Substitutions in a minibinder against a Prevotellaceae mobilisation domain protein

The target was a bacterial mobilisation domain-containing protein from Prevotellaceae: MKEDRRTNRINLHLNNREMELFKAKAKNYRQMSAMIREAVAQFDDIGTVKRIESLNNLADLITNFNHEISKQGGNLNQITKRANELIYQSELNETYYKEVFLPQILLLQKTMKEIKKQQADIFKKLLNI

The starting design was a helical minibinder of 63 residues: QKKKILALLEEGWAKVEEKVMSGEGEEAIKLFTEMMKLVFEYVKNPSEENFKKIIEKAEELFK

Modelled complex:
């Protein structure tokens, strides 16, 4: 009986932005205190917040890798066109192959393989598979 | 739905690899990046609407 009474008080200082957020979240509650009590009761502590932040951070990393692949693909296209011109002219030589063509192909292949592994691992975790 | 999404991501990346290696990768990379963002939205808010968006983007990539 006595334990069911709300006899404890906390003080919370909010800036204007925080106050507007609390008001918005409490919109469908009779009292802001009711929203706060339910939010705390439903709070799946640090794990849930860190999971969401990790998902956003990993999305940014994958996006950055995809931008790098676009740049390298464009370079490969130009190098491939030049190699085809040299082949047609019977002028493709070992130096162009070793110093220009092969390093760019190998870099691109390595980058594609690394991104494939990272994004596959991330999405398996995100989808809980 | 989750296994379908993972399969679409795997197939989508294979398409990106094909396009990049042929010198035509810029559009495929853009579409795959958009598909990844839609998958993130599905993870944050699972719904049939968000699932359908992933399917439609994957179909656009596979053209």
């Amino acid at each position: 009986m006595k334990e069911d009474r709300r006899t404890n008080r906390i003080n919370l200082h909010l800036n204007n932005r925080e106050m507007e957020l609390f008001k918005a979240k409490a919109k469908n509650y009779r009292q802001m205190s009711a929203m706060i009590r339910e939010a705390v009761a439903q709070f799946d502590d640090i794990g849930t917040v860190k999971r969401i932040e990790s998902l956003n951070n990993l999305a940014d990393l994958i996006t950055n890798f995809n931008h790098e692949i676009s740049k390298q693909g464009g370079n490969l296209n130009q190098i491939t066109k030049r190699a085809n011109e040299l082949i047609y002219q019977s002028e493709l030589n070992e130096t162009y192959y070793k110093e220009v063509f092969l390093p760019q192909i190998l870099l691109l292949q390595k980058t594609m393989k690394e991104i494939k592994k990272q994004q596959a691992d991330i999405f398996k975790k995100l989808l809980n598979i | 739905q989750k296994k379908k999404i993972l399969a679409l991501l795997e197939e989508g990346w294979a398409k990106v690899e094909e396009k990049v290696m042929s010198g035509e990768g810029e559009e495929a990379i853009k579409l795959f990046t958009e598909m990844m963002k839609l998958v993130f939205e599905y993870v944050k808010n699972p719904s049939e609407e968000n699932f359908k968006k992933i399917i439609e983007k994957a179909e656009e990539l596979f053209k």

The site was mostly helical. The binder's first helix ran from target L127 and I129 past F123 to M112 and L108, while its second lay against target I62, N66, I69, F123 and L126. All structures and effects described here were computed by structure prediction, and none was measured. Each candidate was built on and compared with the best design so far, called the reference. Substitutions always refer to the binder.

1. With K2->R, K3->E, E26->D and I29->V, affinity for the target was predicted to increase. In the first helix, R2 kept the lysine's packing and added a hydrogen bond to the backbone of target L127. In the second, V29 held target N66 but no longer reached I69, while binder E3 and D26 remained peripheral. The new bond may have helped, although its effect was not isolated. All four substitutions were carried forward.

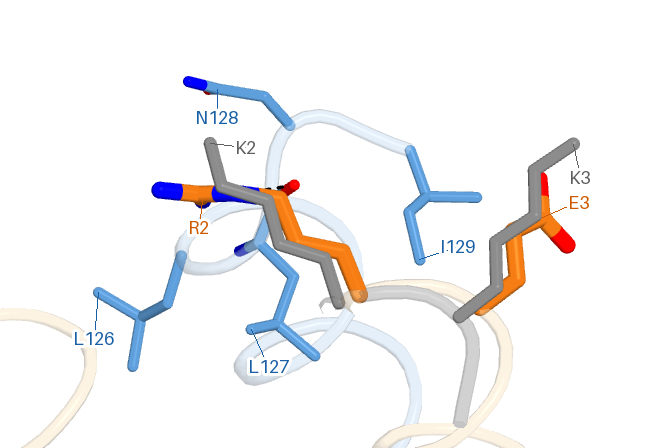
K2->R and K3->E beside target L126 to I129, with old side chains gray, new ones orange and target residues blue. These views use one predicted model apiece and draw its polar contacts as dashes; the text follows the consensus of the predictions, so the two can differ.

2. Next came M36->Q, and predicted affinity improved greatly. The methionine, in the second helix, had rested against target I62, Q119 and F123. Glutamine still packed against I62 and F123, and also hydrogen-bonded to target N66 and Q119. Its amide probably suited this spot by satisfying polar groups in otherwise greasy surroundings. Binder E17 also gained a salt bridge to target K116. This became the reference.

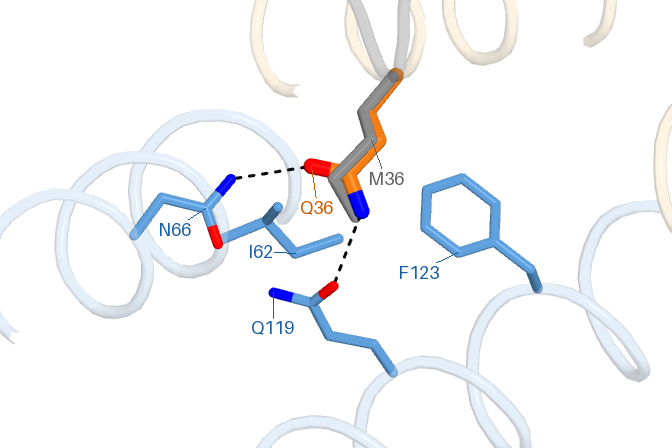
M36->Q among target I62, N66, Q119 and F123.

3. The candidate with E3->A, W13->Y, E17->I and Q36->S was predicted to be a severely impaired binder. It could not be placed reliably, so its contacts are unknown. Serine is probably too short to bridge target N66 and Q119, and isoleucine cannot form a salt bridge with target K116.

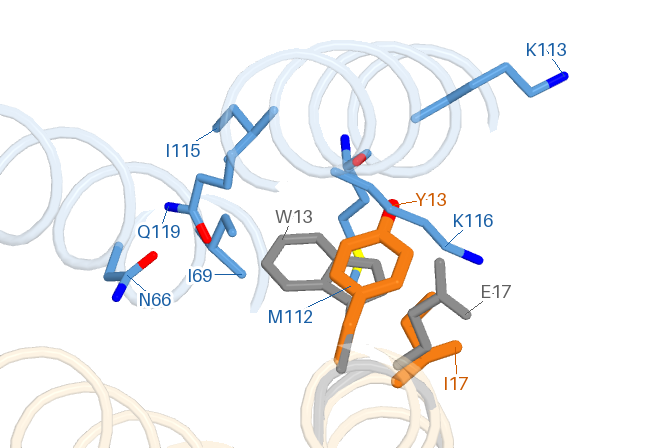
W13->Y and E17->I, laid onto the earlier design's pose, near target M112, I115 and K116.

4. The modelled grip loosened sharply with I5->V, L6->Q, E17->R and T33->V. Binder Q6 lost the leucine's contact with target K124, R17 gave up the salt bridge to target K116, and V33 lacked the hydroxyl that had bonded to target N66. Any of these losses could have contributed.

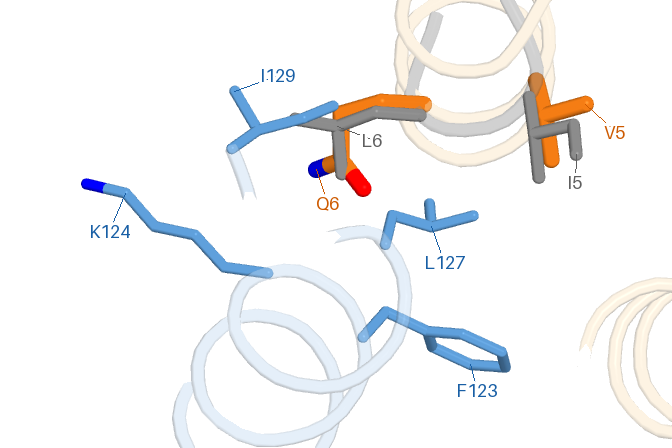
L6->Q and I5->V near target F123, K124, L127 and I129.

5. Relative to the reference, Q1->M, L6->W, K37->L and K52->Q improved predicted binding. Where L6 had touched target K124 and I129, the broad indole also covered A120, F123 and L127. Binder L37 settled against target A59, while M1 and Q52 made no lasting contact. The wider hydrophobic coverage plausibly explains the gain, which came despite the loss of binder E17's salt bridge. All four substitutions entered the reference.

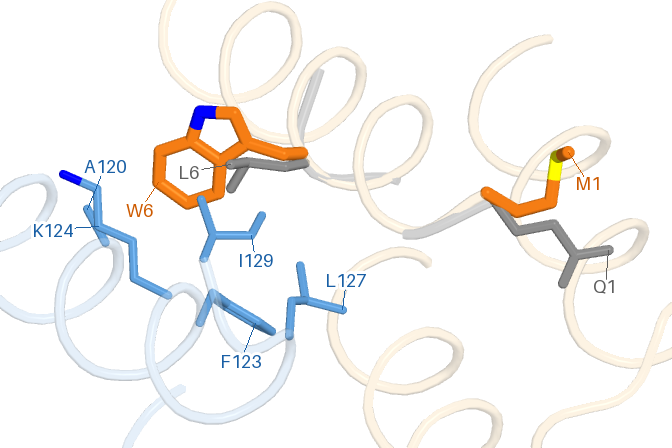
L6->W and Q1->M, with target A120, F123, K124, L127 and I129.

6. With E17->T, D26->I, F40->Y and K44->W, affinity was expected to fall steeply. In the second helix, F40 had occupied a hydrophobic patch formed by target L55, L58, A59, I62, F123 and L126. Tyrosine bonded to the backbone of target R51 and left A59, I62 and F123, while W44 lost the lysine's bond to target N56. The new contacts apparently did not compensate.

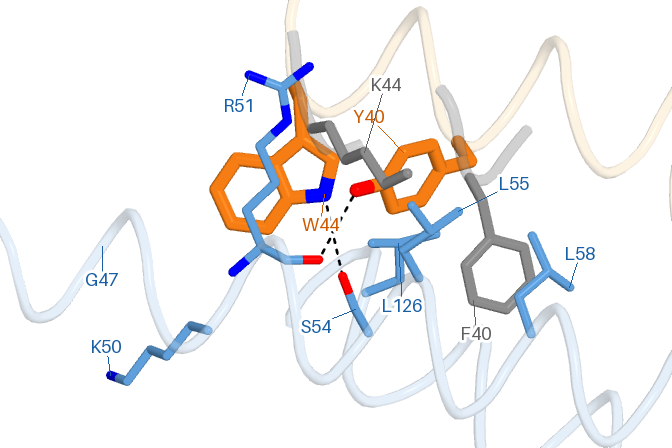
F40->Y and K44->W near target K50, R51, L55 and L126.

7. For I5->L, L9->K, E17->D and L37->A, computed affinity worsened greatly. Binder K9 still met target F123, but brought a charge to an aromatic surface that probably preferred leucine. Binder A37 no longer reached target A59, and binder W13 lost its hydrogen bond to target Q119 and its packing against A120 and F123.

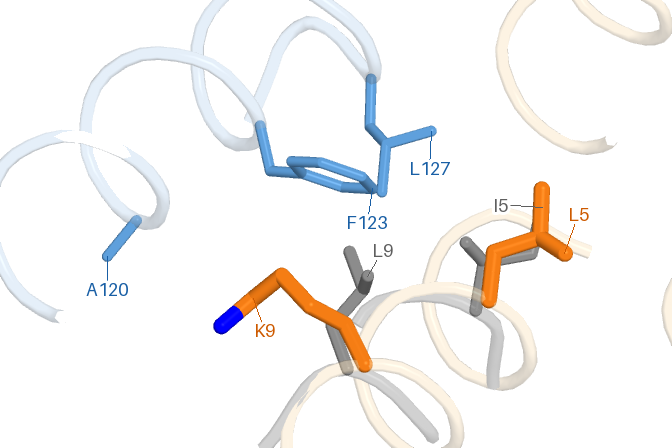
L9->K and I5->L beside target A120, F123 and L127.

8. The combination of W13->D, M21->F, V39->I and F40->L gave an impaired binder in the prediction. Aspartate traded the indole's broad packing for a salt bridge to target K116, and the smaller L40 no longer touched target L55, I62 or L126. Lost aromatic surface was a likely cause, even though binder F21 found new contacts at target M112 and K113.

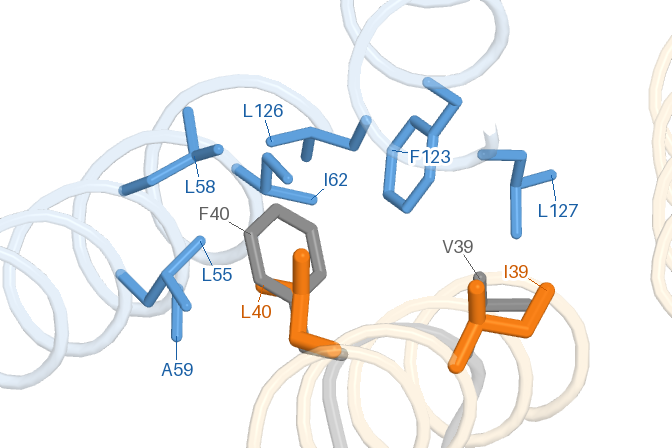
F40->L and V39->I against target L55, L58, I62 and F123.

9. With W13->V alone, the predicted grip loosened sharply. This first-helix tryptophan had lain across target K116, Q119, A120 and F123 and hydrogen-bonded to Q119. Valine touched target F65 instead, and binder R2, W6 and V20 lost contacts too, suggesting that the indole positioned the whole helix. The previous candidate had suffered less without it, perhaps thanks to its salt bridges or its other substitutions.

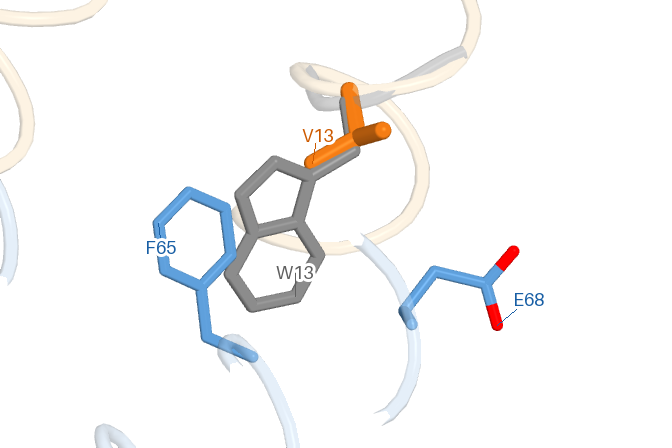
W13->V near target F65 and E68, with the old binder laid onto the new pose.

10. Against the reference, V20->Y, M21->L, D26->E and Q36->Y made computed binding deteriorate badly. No trustworthy pose emerged. Bulky tyrosines may not have fitted where V20 had met target L108 and M112, or where Q36 had linked target N66 and Q119.

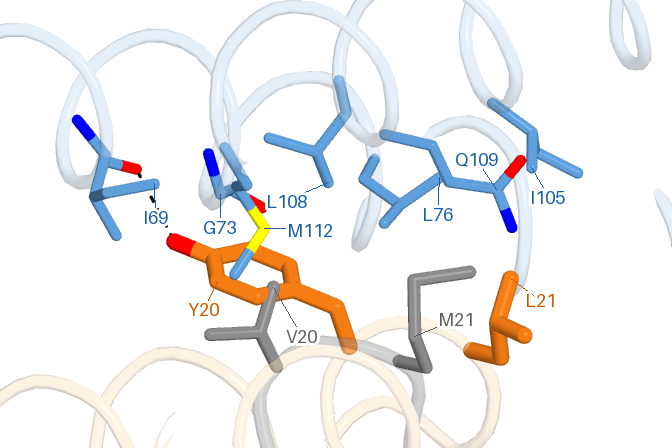
V20->Y and M21->L with target L108, Q109 and M112.

11. With F40->Q, affinity was predicted to decrease. Glutamine bonded to the backbone of target L55 and kept contact with L58, A59 and I62, but lost F123 and L126. An amide had helped at binder position 36, whereas here a hydrogen bond seemed a poor exchange for the ring's packing.

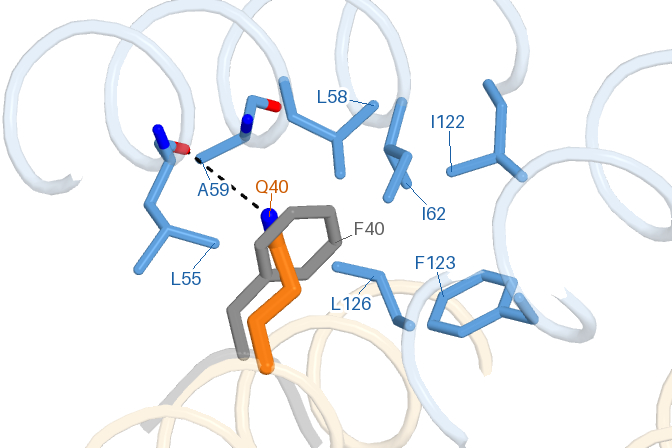
F40->Q among target L55, L58, A59, I62, F123 and L126.

12. Then came L9->K, M21->Q, F40->L and K44->E, and modelled affinity worsened greatly. Binder Q21 let go of target L108, binder L40 covered less of the hydrophobic patch, and E44 lost the lysine's contacts with target I52 and N56. Lysine again sat against target F123. The damage may have been spread over both binder helices.

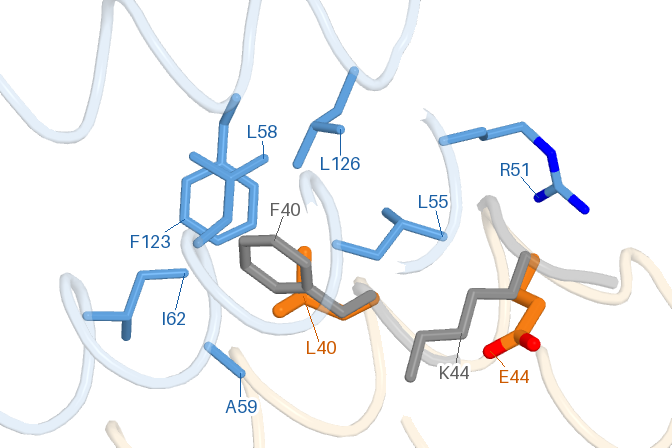
F40->L and K44->E near target R51, L55, L58 and I62.

13. The E17->S, V20->I, M21->A and D26->F candidate was computed to be a weaker binder. Late in the first helix, the short S17 and A21 lost their predecessors' hold on the target, while I20 kept target M112 but not L108. Binder F26 only grazed target S70, as aspartate had. Thinner packing was the likely cost.

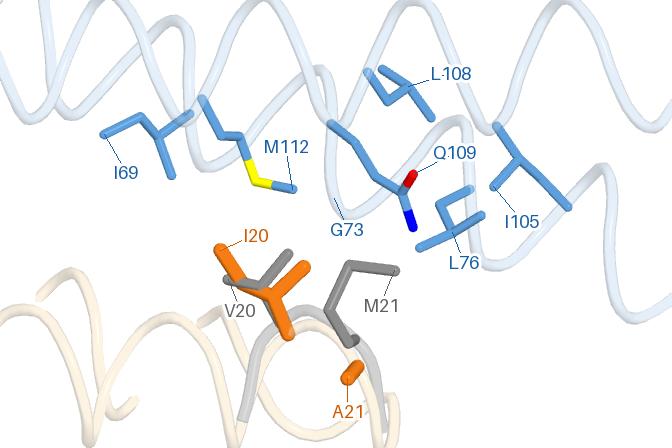
V20->I and M21->A facing target L108, Q109 and M112.

14. The predicted grip of the R2->E candidate neither tightened nor loosened appreciably. Glutamate still leaned on target L127, but lost the arginine's hydrogen bonds to the backbone of L126 and L127. Those bonds therefore seemed to matter little, which cast doubt on their role in the first candidate. The reference kept R2.

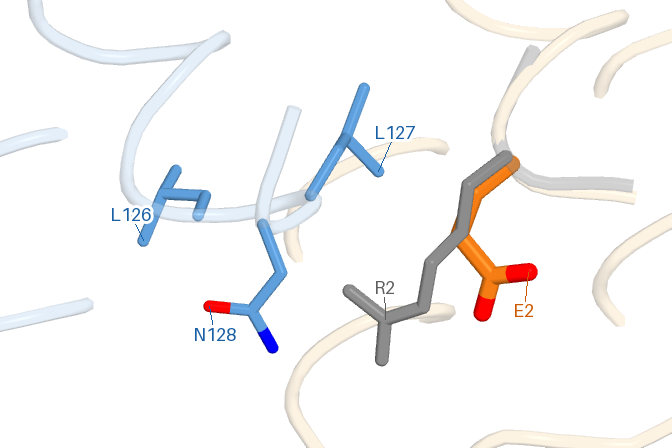
R2->E beside target L126, L127 and N128.

15. Relative to the reference, L37->N left predicted binding about unchanged. Asparagine only brushed target A59 and T63, so the leucine's packing on A59 appeared dispensable. This pointed indirectly to binder W6 as the source of the fifth candidate's gain. The reference retained L37.

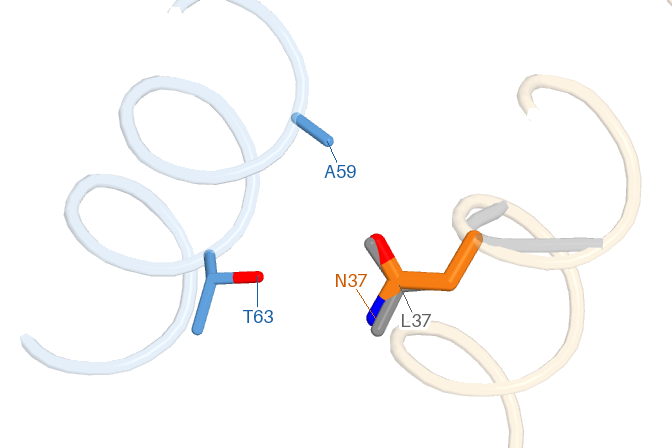
L37->N next to target A59 and T63.

16. With R2->A, L9->M, G23->D and F40->S, affinity was expected to drop steeply. Serine left the hydrophobic patch around target L55, L58 and F123 almost bare, probably the main loss. In a binder loop, D23 gained a hydrogen bond to target N77 and a salt bridge to K81, without rescuing the design.

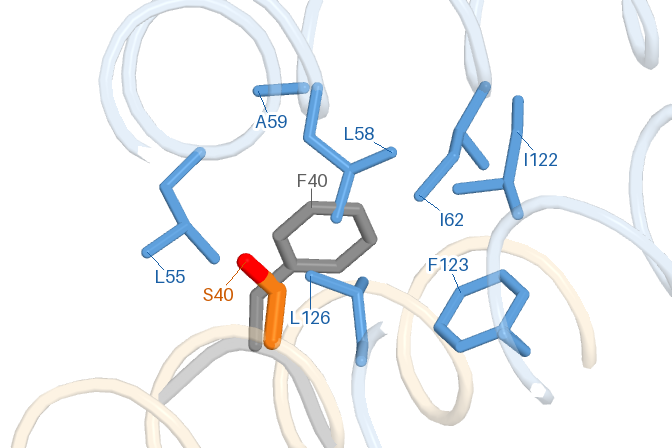
F40->S facing target L55, L58, I62 and F123.

17. For R2->K, computed affinity was roughly maintained. Lysine kept the packing and backbone bond at target L127 and lost the bond to L126, again suggesting a tolerant position at the edge of the interface. The substitution was not carried forward.

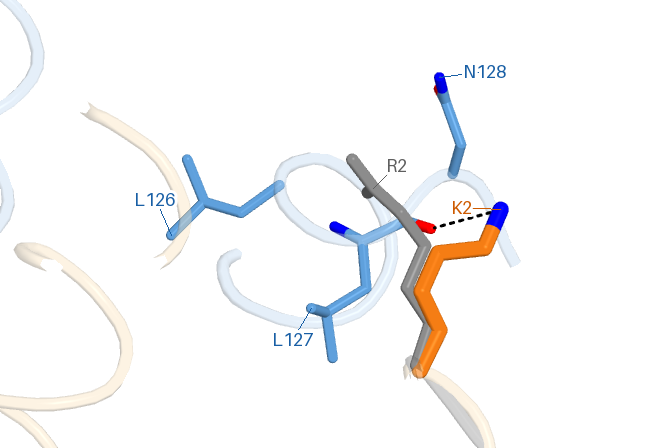
R2->K beside target L126, L127 and N128.

18. The candidate bearing L9->A, E17->Q, M21->E and Q36->M was predicted to be a far poorer binder. Its placement was too uncertain to read contacts. Methionine could not replace the glutamine's bonds to target N66 and Q119, but the starting design had docked with M36, so the other substitutions probably contributed.

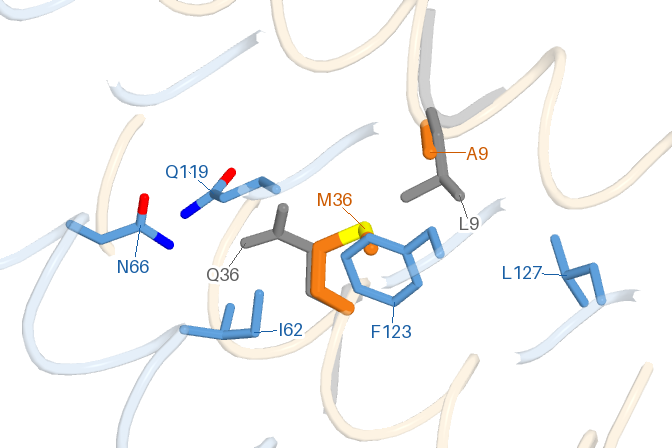
Q36->M and L9->A, laid onto the earlier design's pose, with target I62, N66, Q119 and F123.

19. Compared with the reference, modelled binding persisted essentially unchanged after I5->L. Both isomers packed against target L127 from the first helix, and either aliphatic shape seemed adequate. The reference kept I5.

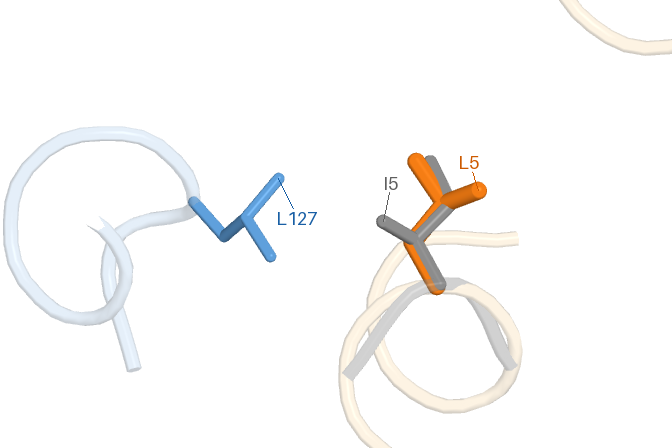
I5->L against target L127.

The best design was the fifth candidate, predicted to bind far better than the start and modelled with a confident interface. It carried Q1->M, K2->R, K3->E, L6->W, E26->D, I29->V, M36->Q, K37->L and K52->Q: MREKIWALLEEGWAKVEEKVMSGEGDEAVKLFTEMQLLVFEYVKNPSEENFQKIIEKAEELFK

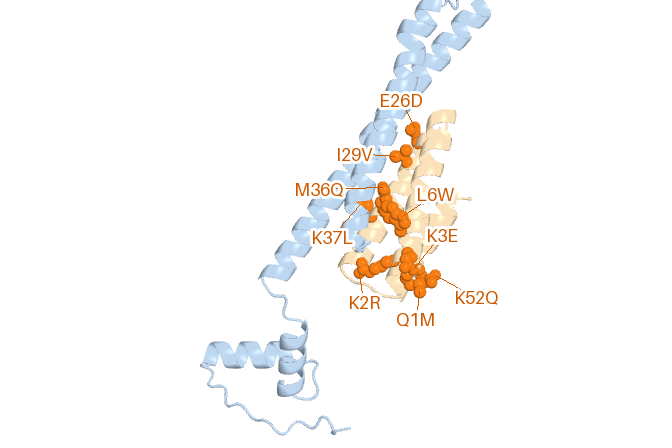
The final complex, with the target pale blue, the binder pale orange and side chains that differ from the start as orange spheres.

The predictions favored a binder that surrounded target F123 with hydrophobic side chains while satisfying the polar groups nearby. Single substitutions gave the clearest support to three binder residues: W13, spanning target K116 to F123; Q36, bridging target N66 and Q119; and F40, filling the patch around target L55, L58 and I62. Combined substitutions suggested, less firmly, a large aromatic at binder position 6, leucine at 9, and V20 and M21 to cover target L108 and M112. Binder positions 2, 5 and 37 tolerated the single changes tried.

The predictions disfavored shrinking W13 or making position 40 polar. Every combination that replaced Q36 or put lysine at binder position 9 also fared much worse, and new polar contacts at the rim did not make up for lost packing at the center.